# A Nanobody at the Surface of a MarR-Type Domain

The target was a MarR-type helix-turn-helix domain from a Sphingomonadaceae protein. Its site combined a helical patch around Asp33 and Ala37 with a strand-and-loop segment running from Gln64 to Ala73.

Target sequence: MAAADALAPKLGRLQRMTEAAIRDAGDSGLTADEVAARLKMDRWSVQPRTSELRRKGIIRDSGQRRPNITGKAAIVWIAAPAEQPAS

Starting nanobody: QVQLVESGGGLVQAGGSLRLSCAASGRTSSIYIMGWFRQAPGKERESVAAISRDGGIIHYADSVKGRFTISRDNSKNTVYLQMNSLKPEDTAVYYCAAIVLLSSSGTDWRTYWGQGTQVTVSS

The predicted pose of the binder on its target:
């Protein structure tokens, strides 16, 4: 809680970068590992951002799964159908 | 439909080096990720290192970072694990694995495993 508040400005930028990457991928979507690869960042830096964006309704679980780098099934994230028609 | 052949295991003194190789054959065009796992007696199999087809995604377990290097030879469908500064706790059976995509969307896949190669690091 308090630690998360102290990191908010940096996490805000990372969250926006994560959203932009997922939105750019369109219907194909991205797993957290794929986002991390595109952003050249550690997967652990990206995974919490996807949870935050999902809670905000900005991205959604596509229902599809792709393997992460360790071979486990990972959520394929896509942009949520927003209140606005031009997502 | 994919066959994996490991080589390079053996017995080595602590501080030494080994290089593992894994050659893939068969329907290799659908391989998405290749990597190495290891299993020590009484422990669960754990991921060691992995590399994507394009080489753009690479992963190492924390216990091997800075000591192990995974690389890929695109022309031979082969991955290598260079293991330096070996420690007794690196003793395990090392398995090559390949994640093969079964659909163009990447949402259907299968993991193929090699038979394993023993690495023993003596103190």
């Amino acid at each position: 809680m308090a630690a998360a508040d102290a990191l908010a400005p940096k996490l805000g930028r990372l969250q926006r970068m994560t959203e932009a990457a997922i939105r750019d991928a369109g219907d194909s979507g991205l797993t957290a590992d794929e986002v991390a690869a595109r952003l050249k960042m550690d997967r652990w830096s990206v995974q919490p951002r996807t949870s935050e964006l999902r809670r905000k309704g900005i991205i959604r679980d596509s229902g599809q799964r792709r393997p992460n780098i360790t071979g486990k099934a990972a959520i394929v994230w896509i942009a949520a159908p927003a209140e606005q028609p031009a997502s | 439909q994919v066959q994996l052949v490991e080589s390079g295991g053996g017995l080595v003194q602590a501080g030494g080096s080994l290089r593992l190789s894994c050659a893939a054959s068969g329907r290799t065009s659908s391989i998405y990720i290749m990597g190495w796992f290891r299993q020590a007696p009484g422990k669960e199999r754990e991921s060691v290192a992995a590399i994507s087809r394009d080489g753009g995604i690479i992963h190492y377990a924390d216990s091997v970072k800075g000591r192990f290097t995974i690389s890929r030879d695109n022309s031979k469908n082969t991955v290598y694990l260079q293991m330096n500064s070996l420690k007794p706790e690196d003793t395990a059976v090392y398995y090559c694995a390949a994640i093969v995509l079964l659909s163009s969307s990447g949402t259907d896949w299968r993991t193929y495993w090699g038979q394993g190669t023993q690495v023993t690091v003596s103190s």

Residues are numbered sequentially along each chain, not by an antibody scheme, and all substitutions were in the nanobody. Every structure and binding outcome was computed rather than measured.

## The helical patch and its neighbours

The first step paired I33L in CDR1 with I57V in CDR2. Both isoleucines rested on the target's Ile69, and Ile57 also met Ala37. The pair was expected to weaken binding. No reliable pose emerged, so side-chain shape may have mattered at either position.

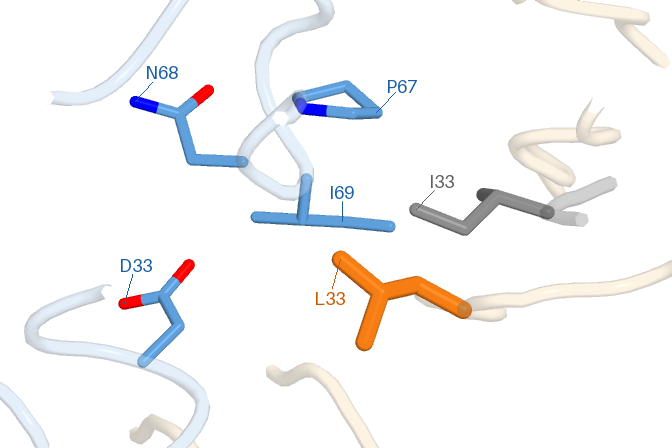
I33L near target Pro67, Asn68 and Ile69, with the old side chain gray, the new one orange and target residues blue. Throughout, dashed lines are the polar contacts of just the one model drawn; the text goes by what most predictions agree on, which may be fewer bonds.

Next came S52M and T107N. Ser52 had grazed the target's Ile69, while Thr107 in CDR3 lay against Gln64. The variant was predicted to outperform the starting design and was carried forward. Met52 reached the target's Glu34 and Ala37, and Asn107 hydrogen-bonded to the Arg65 backbone; either could have helped.

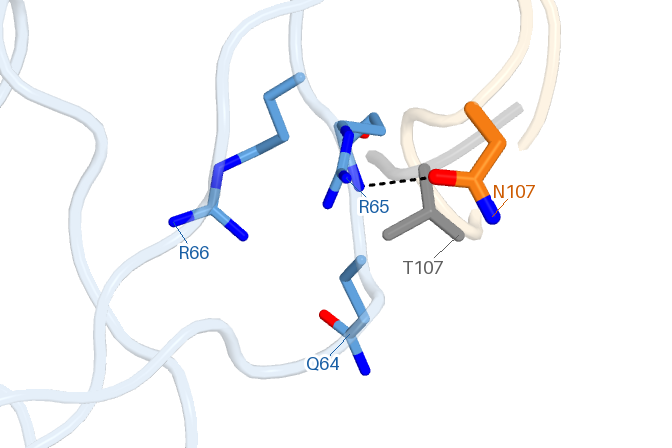
T107N beside target Gln64, Arg65 and Arg66.

M52S then reversed one of those substitutions, removing the methionine from the target's Glu34 and Ala37. The predicted result was that binding deteriorated. The pose became uncertain, suggesting that methionine's long, nonpolar chain supplied packing beyond serine's reach.

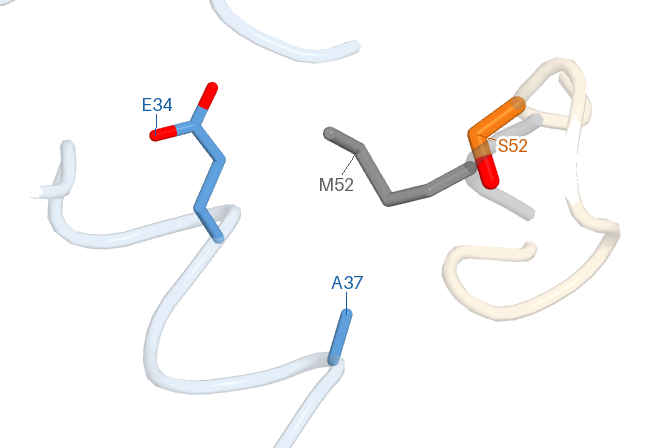
M52S beside target Glu34 and Ala37.

Y32V was combined with G106F. Tyr32 had hydrogen-bonded to the target's Glu34 and packed against it, Arg66 and Pro67; Gly106 skimmed Arg65 through Pro67. Against the best design so far, modelled binding was judged far worse, with no dependable pose. Losing the ring or crowding CDR3 could each explain this.

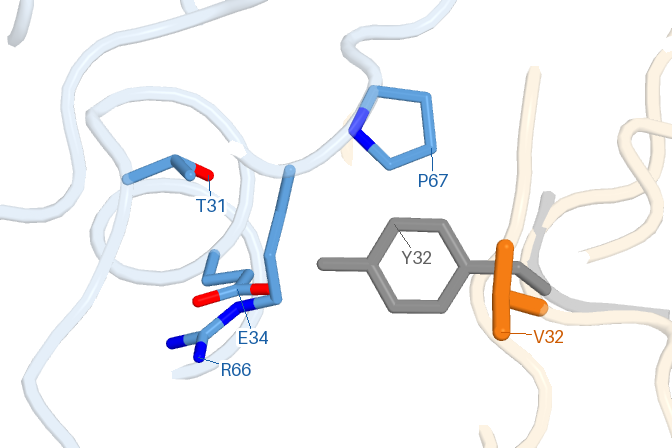
Y32V near target Glu34, Arg66 and Pro67.

D54S replaced a CDR2 aspartate that made no lasting target contact. It was expected to improve binding and was kept. Ser54 only brushed the target's Ala37, too little to explain the gain; removing a negative charge near an acidic stretch of helix may have helped.

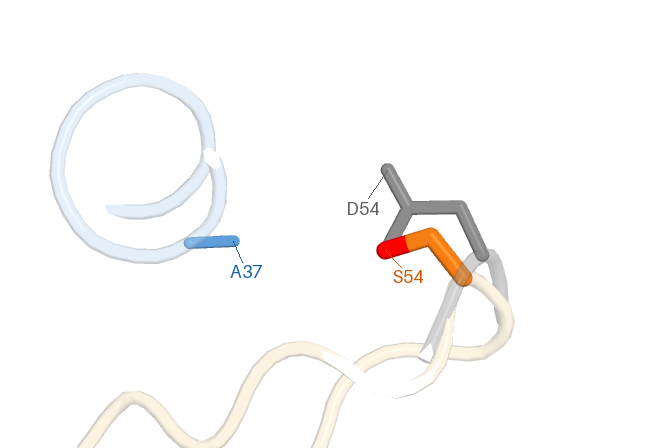
D54S near target Ala37.

The following step joined I57L to N107E. By now Ile57 only grazed the target's Met41, and Asn107 its Arg65. The variant's predicted binding was on par with the best design so far, which was retained. Leu57 met the target's Asp33, Ala36, Ala37 and Ile69, and Glu107 met Gln64. However, other contacts disappeared, including that of Met52 with Ala37, so gains and losses perhaps cancelled.

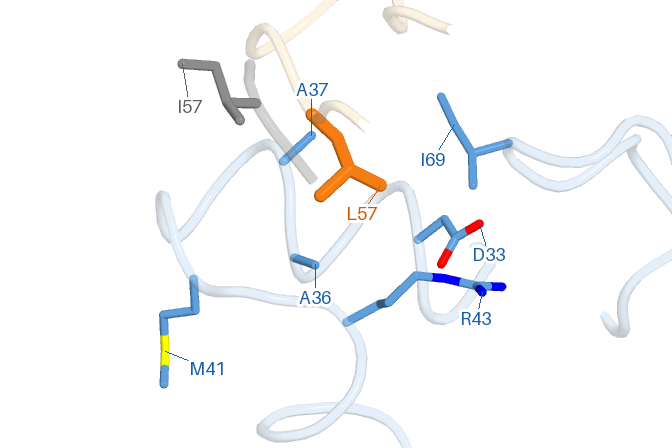
I57L among target Asp33, Ala36, Ala37, Met41 and Ile69.

G56T and L102P changed a glycine lightly touching the target's Ala37 and a CDR3 leucine with no persistent contact. In the prediction, binding deteriorated sharply. Thr56 packed on Ala37 and Pro102 remained out of contact, while the nanobody's Tyr60 lost a backbone hydrogen bond to target Asp42. Proline restricts a backbone and may have distorted CDR3.

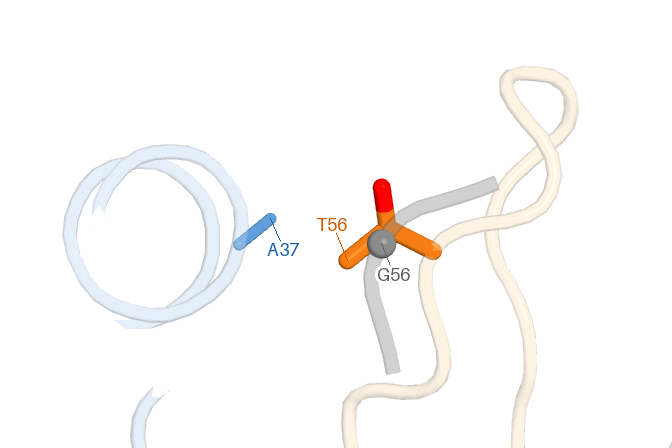
G56T beside target Ala37.

## The surface around Pro67

Y32G and I99G removed two side chains together. Tyr32 had engaged the target's Glu34 and Pro67, and Ile99 in CDR3 had covered Pro67, Ile69 and Gly71. Computed binding was judged far worse, and no credible pose remained. The glycines probably stripped away packing and loosened both loops.

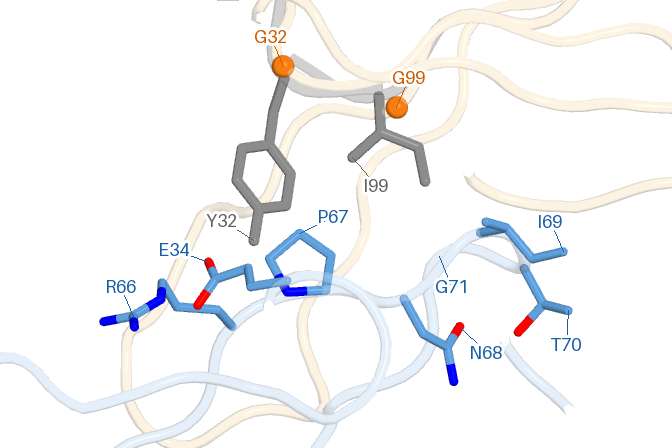
Y32G and I99G laid onto the earlier design's pose, near target Glu34 and Pro67 through Gly71.

Y32L with L101M altered two residues lying on the target's Pro67, the tyrosine also bonding to Glu34. The pair was expected to weaken binding. Both replacements still reached Pro67, but Leu32 lost Glu34. Leucine may have been a poor stand-in for a flat ring, although the flexible Met101 could also have been responsible.

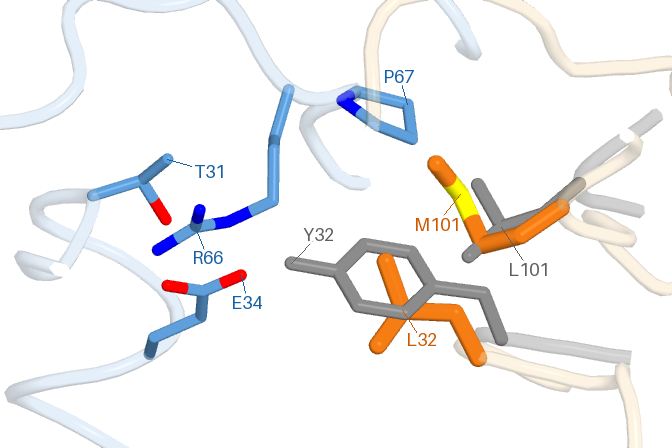
Y32L and L101M near target Glu34, Arg66 and Pro67.

I99G was then tried alone, removing the side chain that met the target's Pro67, Ile69 and Gly71. The variant was predicted to perform far worse than the best design so far, and its placement was unresolved. This substitution was thus damaging by itself, probably because it left a hydrophobic gap.

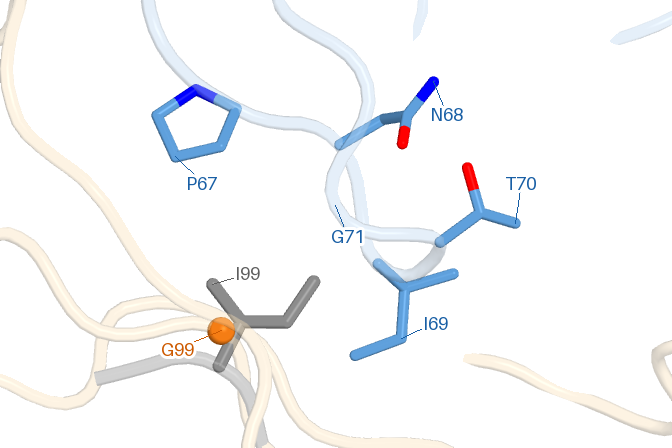
I99G beside target Pro67, Ile69 and Gly71.

Y32F was paired with G56T. Tyr32 still packed on the target's Pro67 and bonded to Glu34, and Gly56 brushed Ala37. Predicted binding improved, and both substitutions were adopted. Phe32 lay against Glu34 and Pro67 without the hydrogen bond, suggesting that the ring mattered more than the hydroxyl. Thr56 met the target's Ala37 and Lys40. Neither earned sole credit, but the result pointed to L102P as the likelier cause of the earlier loss involving G56T.

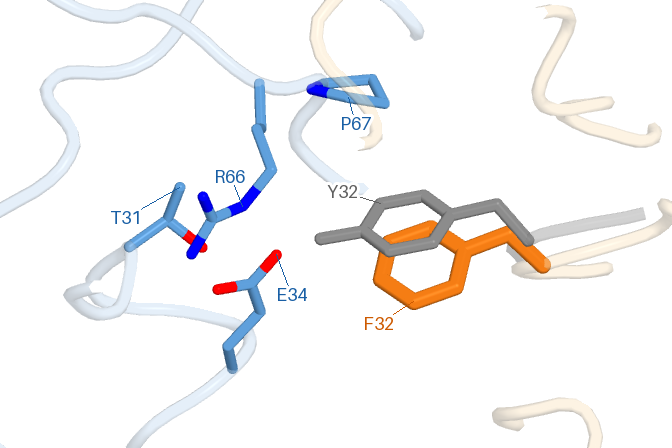
Y32F near target Glu34, Arg66 and Pro67.

## The Ile69 loop and flanking strands

I33S and S105Y replaced an isoleucine resting on the target's Ile69 and a CDR3 serine skimming Arg66. Modelled binding was judged better, making this the best design so far. Ser33 stayed against Ile69 and hydrogen-bonded to its backbone, while Tyr105 remained marginal. The nanobody's Met52 gained contact with Ile69, and Ile57 with Ala36 and Ala37, though Phe32 left Glu34. The smaller, polar Ser33 plausibly let the loop settle closer, but it was not tested alone.

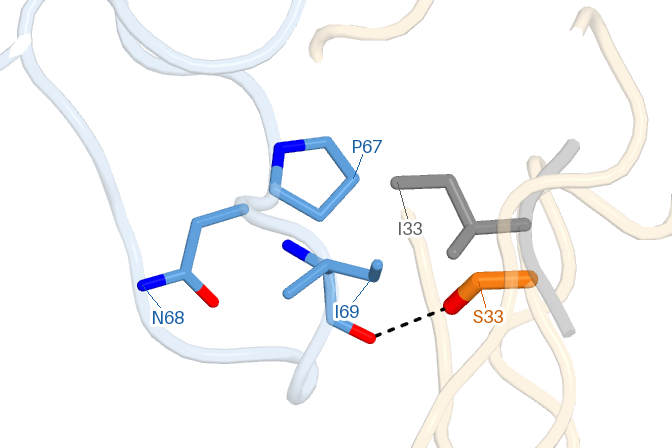
I33S beside target Pro67, Asn68 and Ile69.

F32V came with S54R. Phe32 now lay on the target's Pro67 and Asn68, and Ser54 just reached Ala37. The pair was expected to weaken binding. Neither new residue held a target contact. The loss fitted a preference for a ring at position 32, though arginine may have contributed.

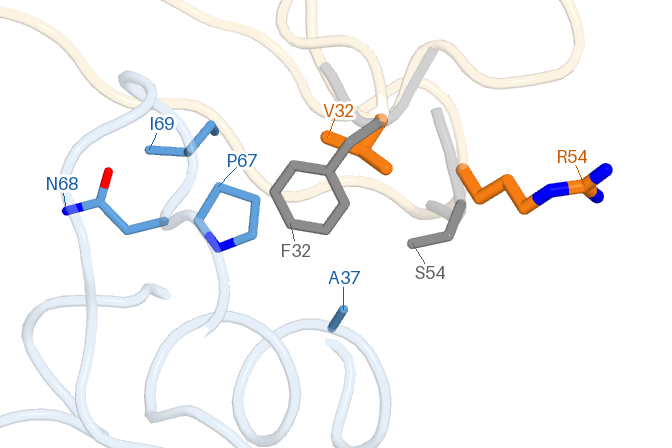
F32V and S54R near target Ala37, Pro67, Asn68 and Ile69.

S33W and I57F enlarged the serine bonded to the target's Ile69 backbone and the isoleucine spanning Ala36, Ala37 and Ile69. The variant was predicted to perform far worse than the best design so far and could not be placed reliably. One or both rings probably overfilled the space around Ile69.

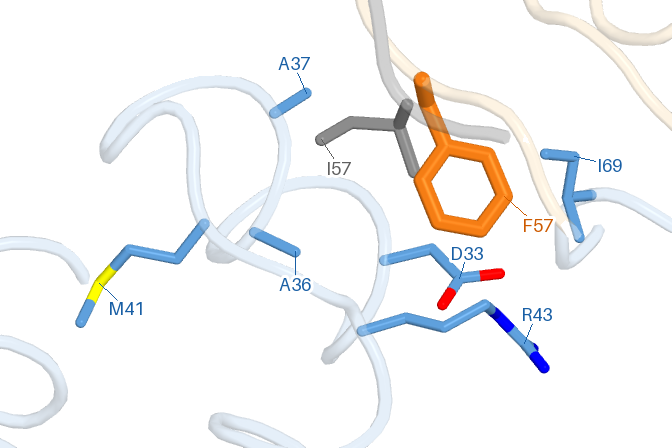
I57F laid onto the earlier design's pose, near target Ala36, Ala37 and Ile69.

W109K replaced a CDR3 tryptophan that covered the target's Arg65, Arg66, Pro67 and Ala73 and hydrogen-bonded to the Gly71 backbone. The prediction was that binding deteriorated greatly, with no settled pose. Lysine lacks the broad indole face, and its charge was probably unwelcome beside the arginines.

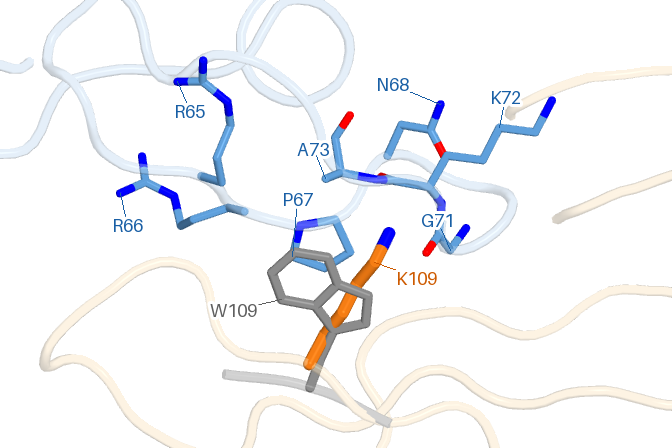
W109K laid onto the earlier design's pose, near target Arg65 through Pro67, Gly71 and Ala73.

A50D and Y105I changed a CDR2 alanine packed against the target's Ile69 and a tyrosine at the edge of Arg66. Computed binding was judged far worse, and the pose was uncertain. Burying a charge against isoleucine seemed the likelier cause, although Y105I could not be excluded.

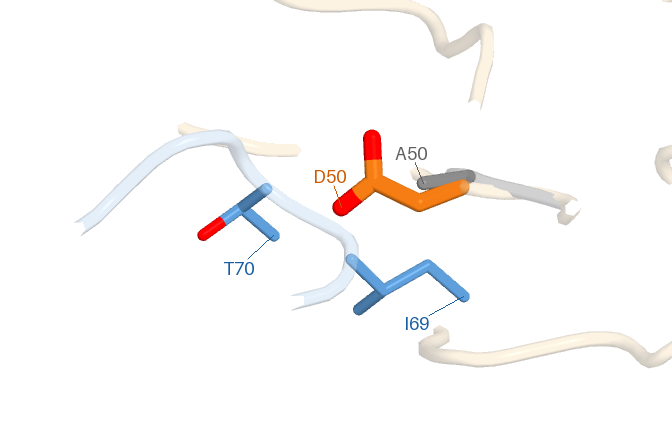
A50D laid onto the earlier design's pose, beside target Ile69 and Thr70.

A50Y and W109Y replaced the same alanine on the target's Ile69 and the tryptophan spanning Arg65 through Pro67, Gly71 and Ala73. The pair was expected to weaken binding severely, and no trustworthy pose appeared. Tyrosine may have been too large at position 50, unable to reproduce the indole's packing and hydrogen bond at 109, or both.

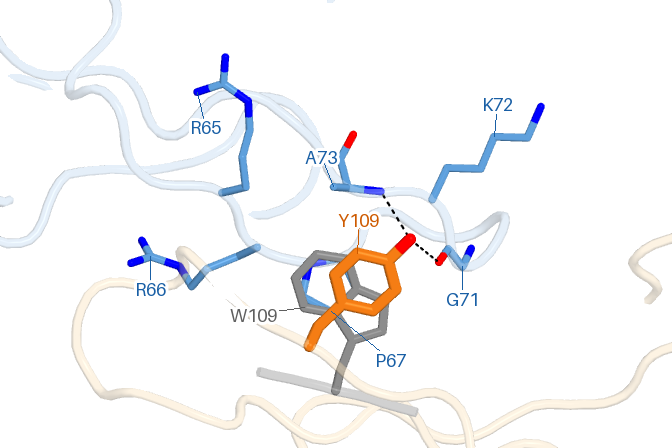
W109Y near target Arg65 through Pro67, Gly71 and Ala73.

## The assembled interface

The best design overall carried Y32F, I33S, S52M, D54S, G56T, S105Y and T107N. It was predicted to bind far better than the starting nanobody, with moderate confidence in the modelled interface.

Final nanobody: QVQLVESGGGLVQAGGSLRLSCAASGRTSSIFSMGWFRQAPGKERESVAAIMRSGTIIHYADSVKGRFTISRDNSKNTVYLQMNSLKPEDTAVYYCAAIVLLSSYGNDWRTYWGQGTQVTVSS

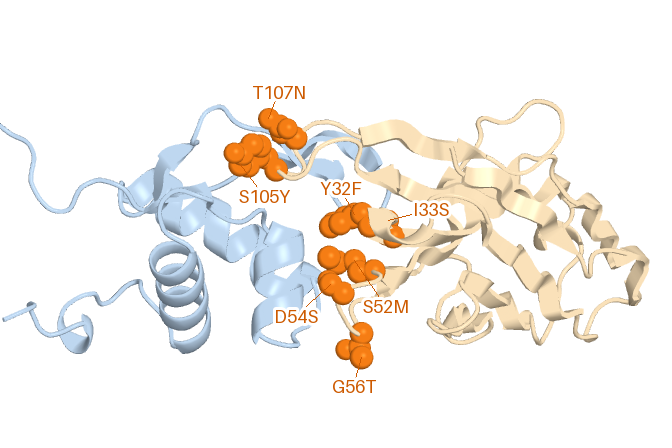
The final complex, with the target pale blue, the nanobody pale orange and side chains differing from the start as orange spheres.

The predictions favored close, largely nonpolar packing around the target's Pro67 and Ile69. On the nanobody, Pro67 was covered by Phe32, Ile99, Leu101 and Trp109. Ile69 was enclosed by Ser33, Ala50, Met52, Ile57 and His59, with Met52 and Ile57 also bridging to the helix at Ala37. Ser33 and Trp109 added hydrogen bonds to the target's backbone.

Single substitutions gave the clearest support for methionine at nanobody position 52, isoleucine at 99, tryptophan at 109 and serine over aspartate at 54. Paired substitutions more tentatively favored an aromatic ring at 32, a small polar residue at 33, alanine at 50 and isoleucine or leucine at 57. The predictions argued against removing side chains from Pro67, pressing charges or bulky rings against Ile69, and placing proline at 102 in CDR3.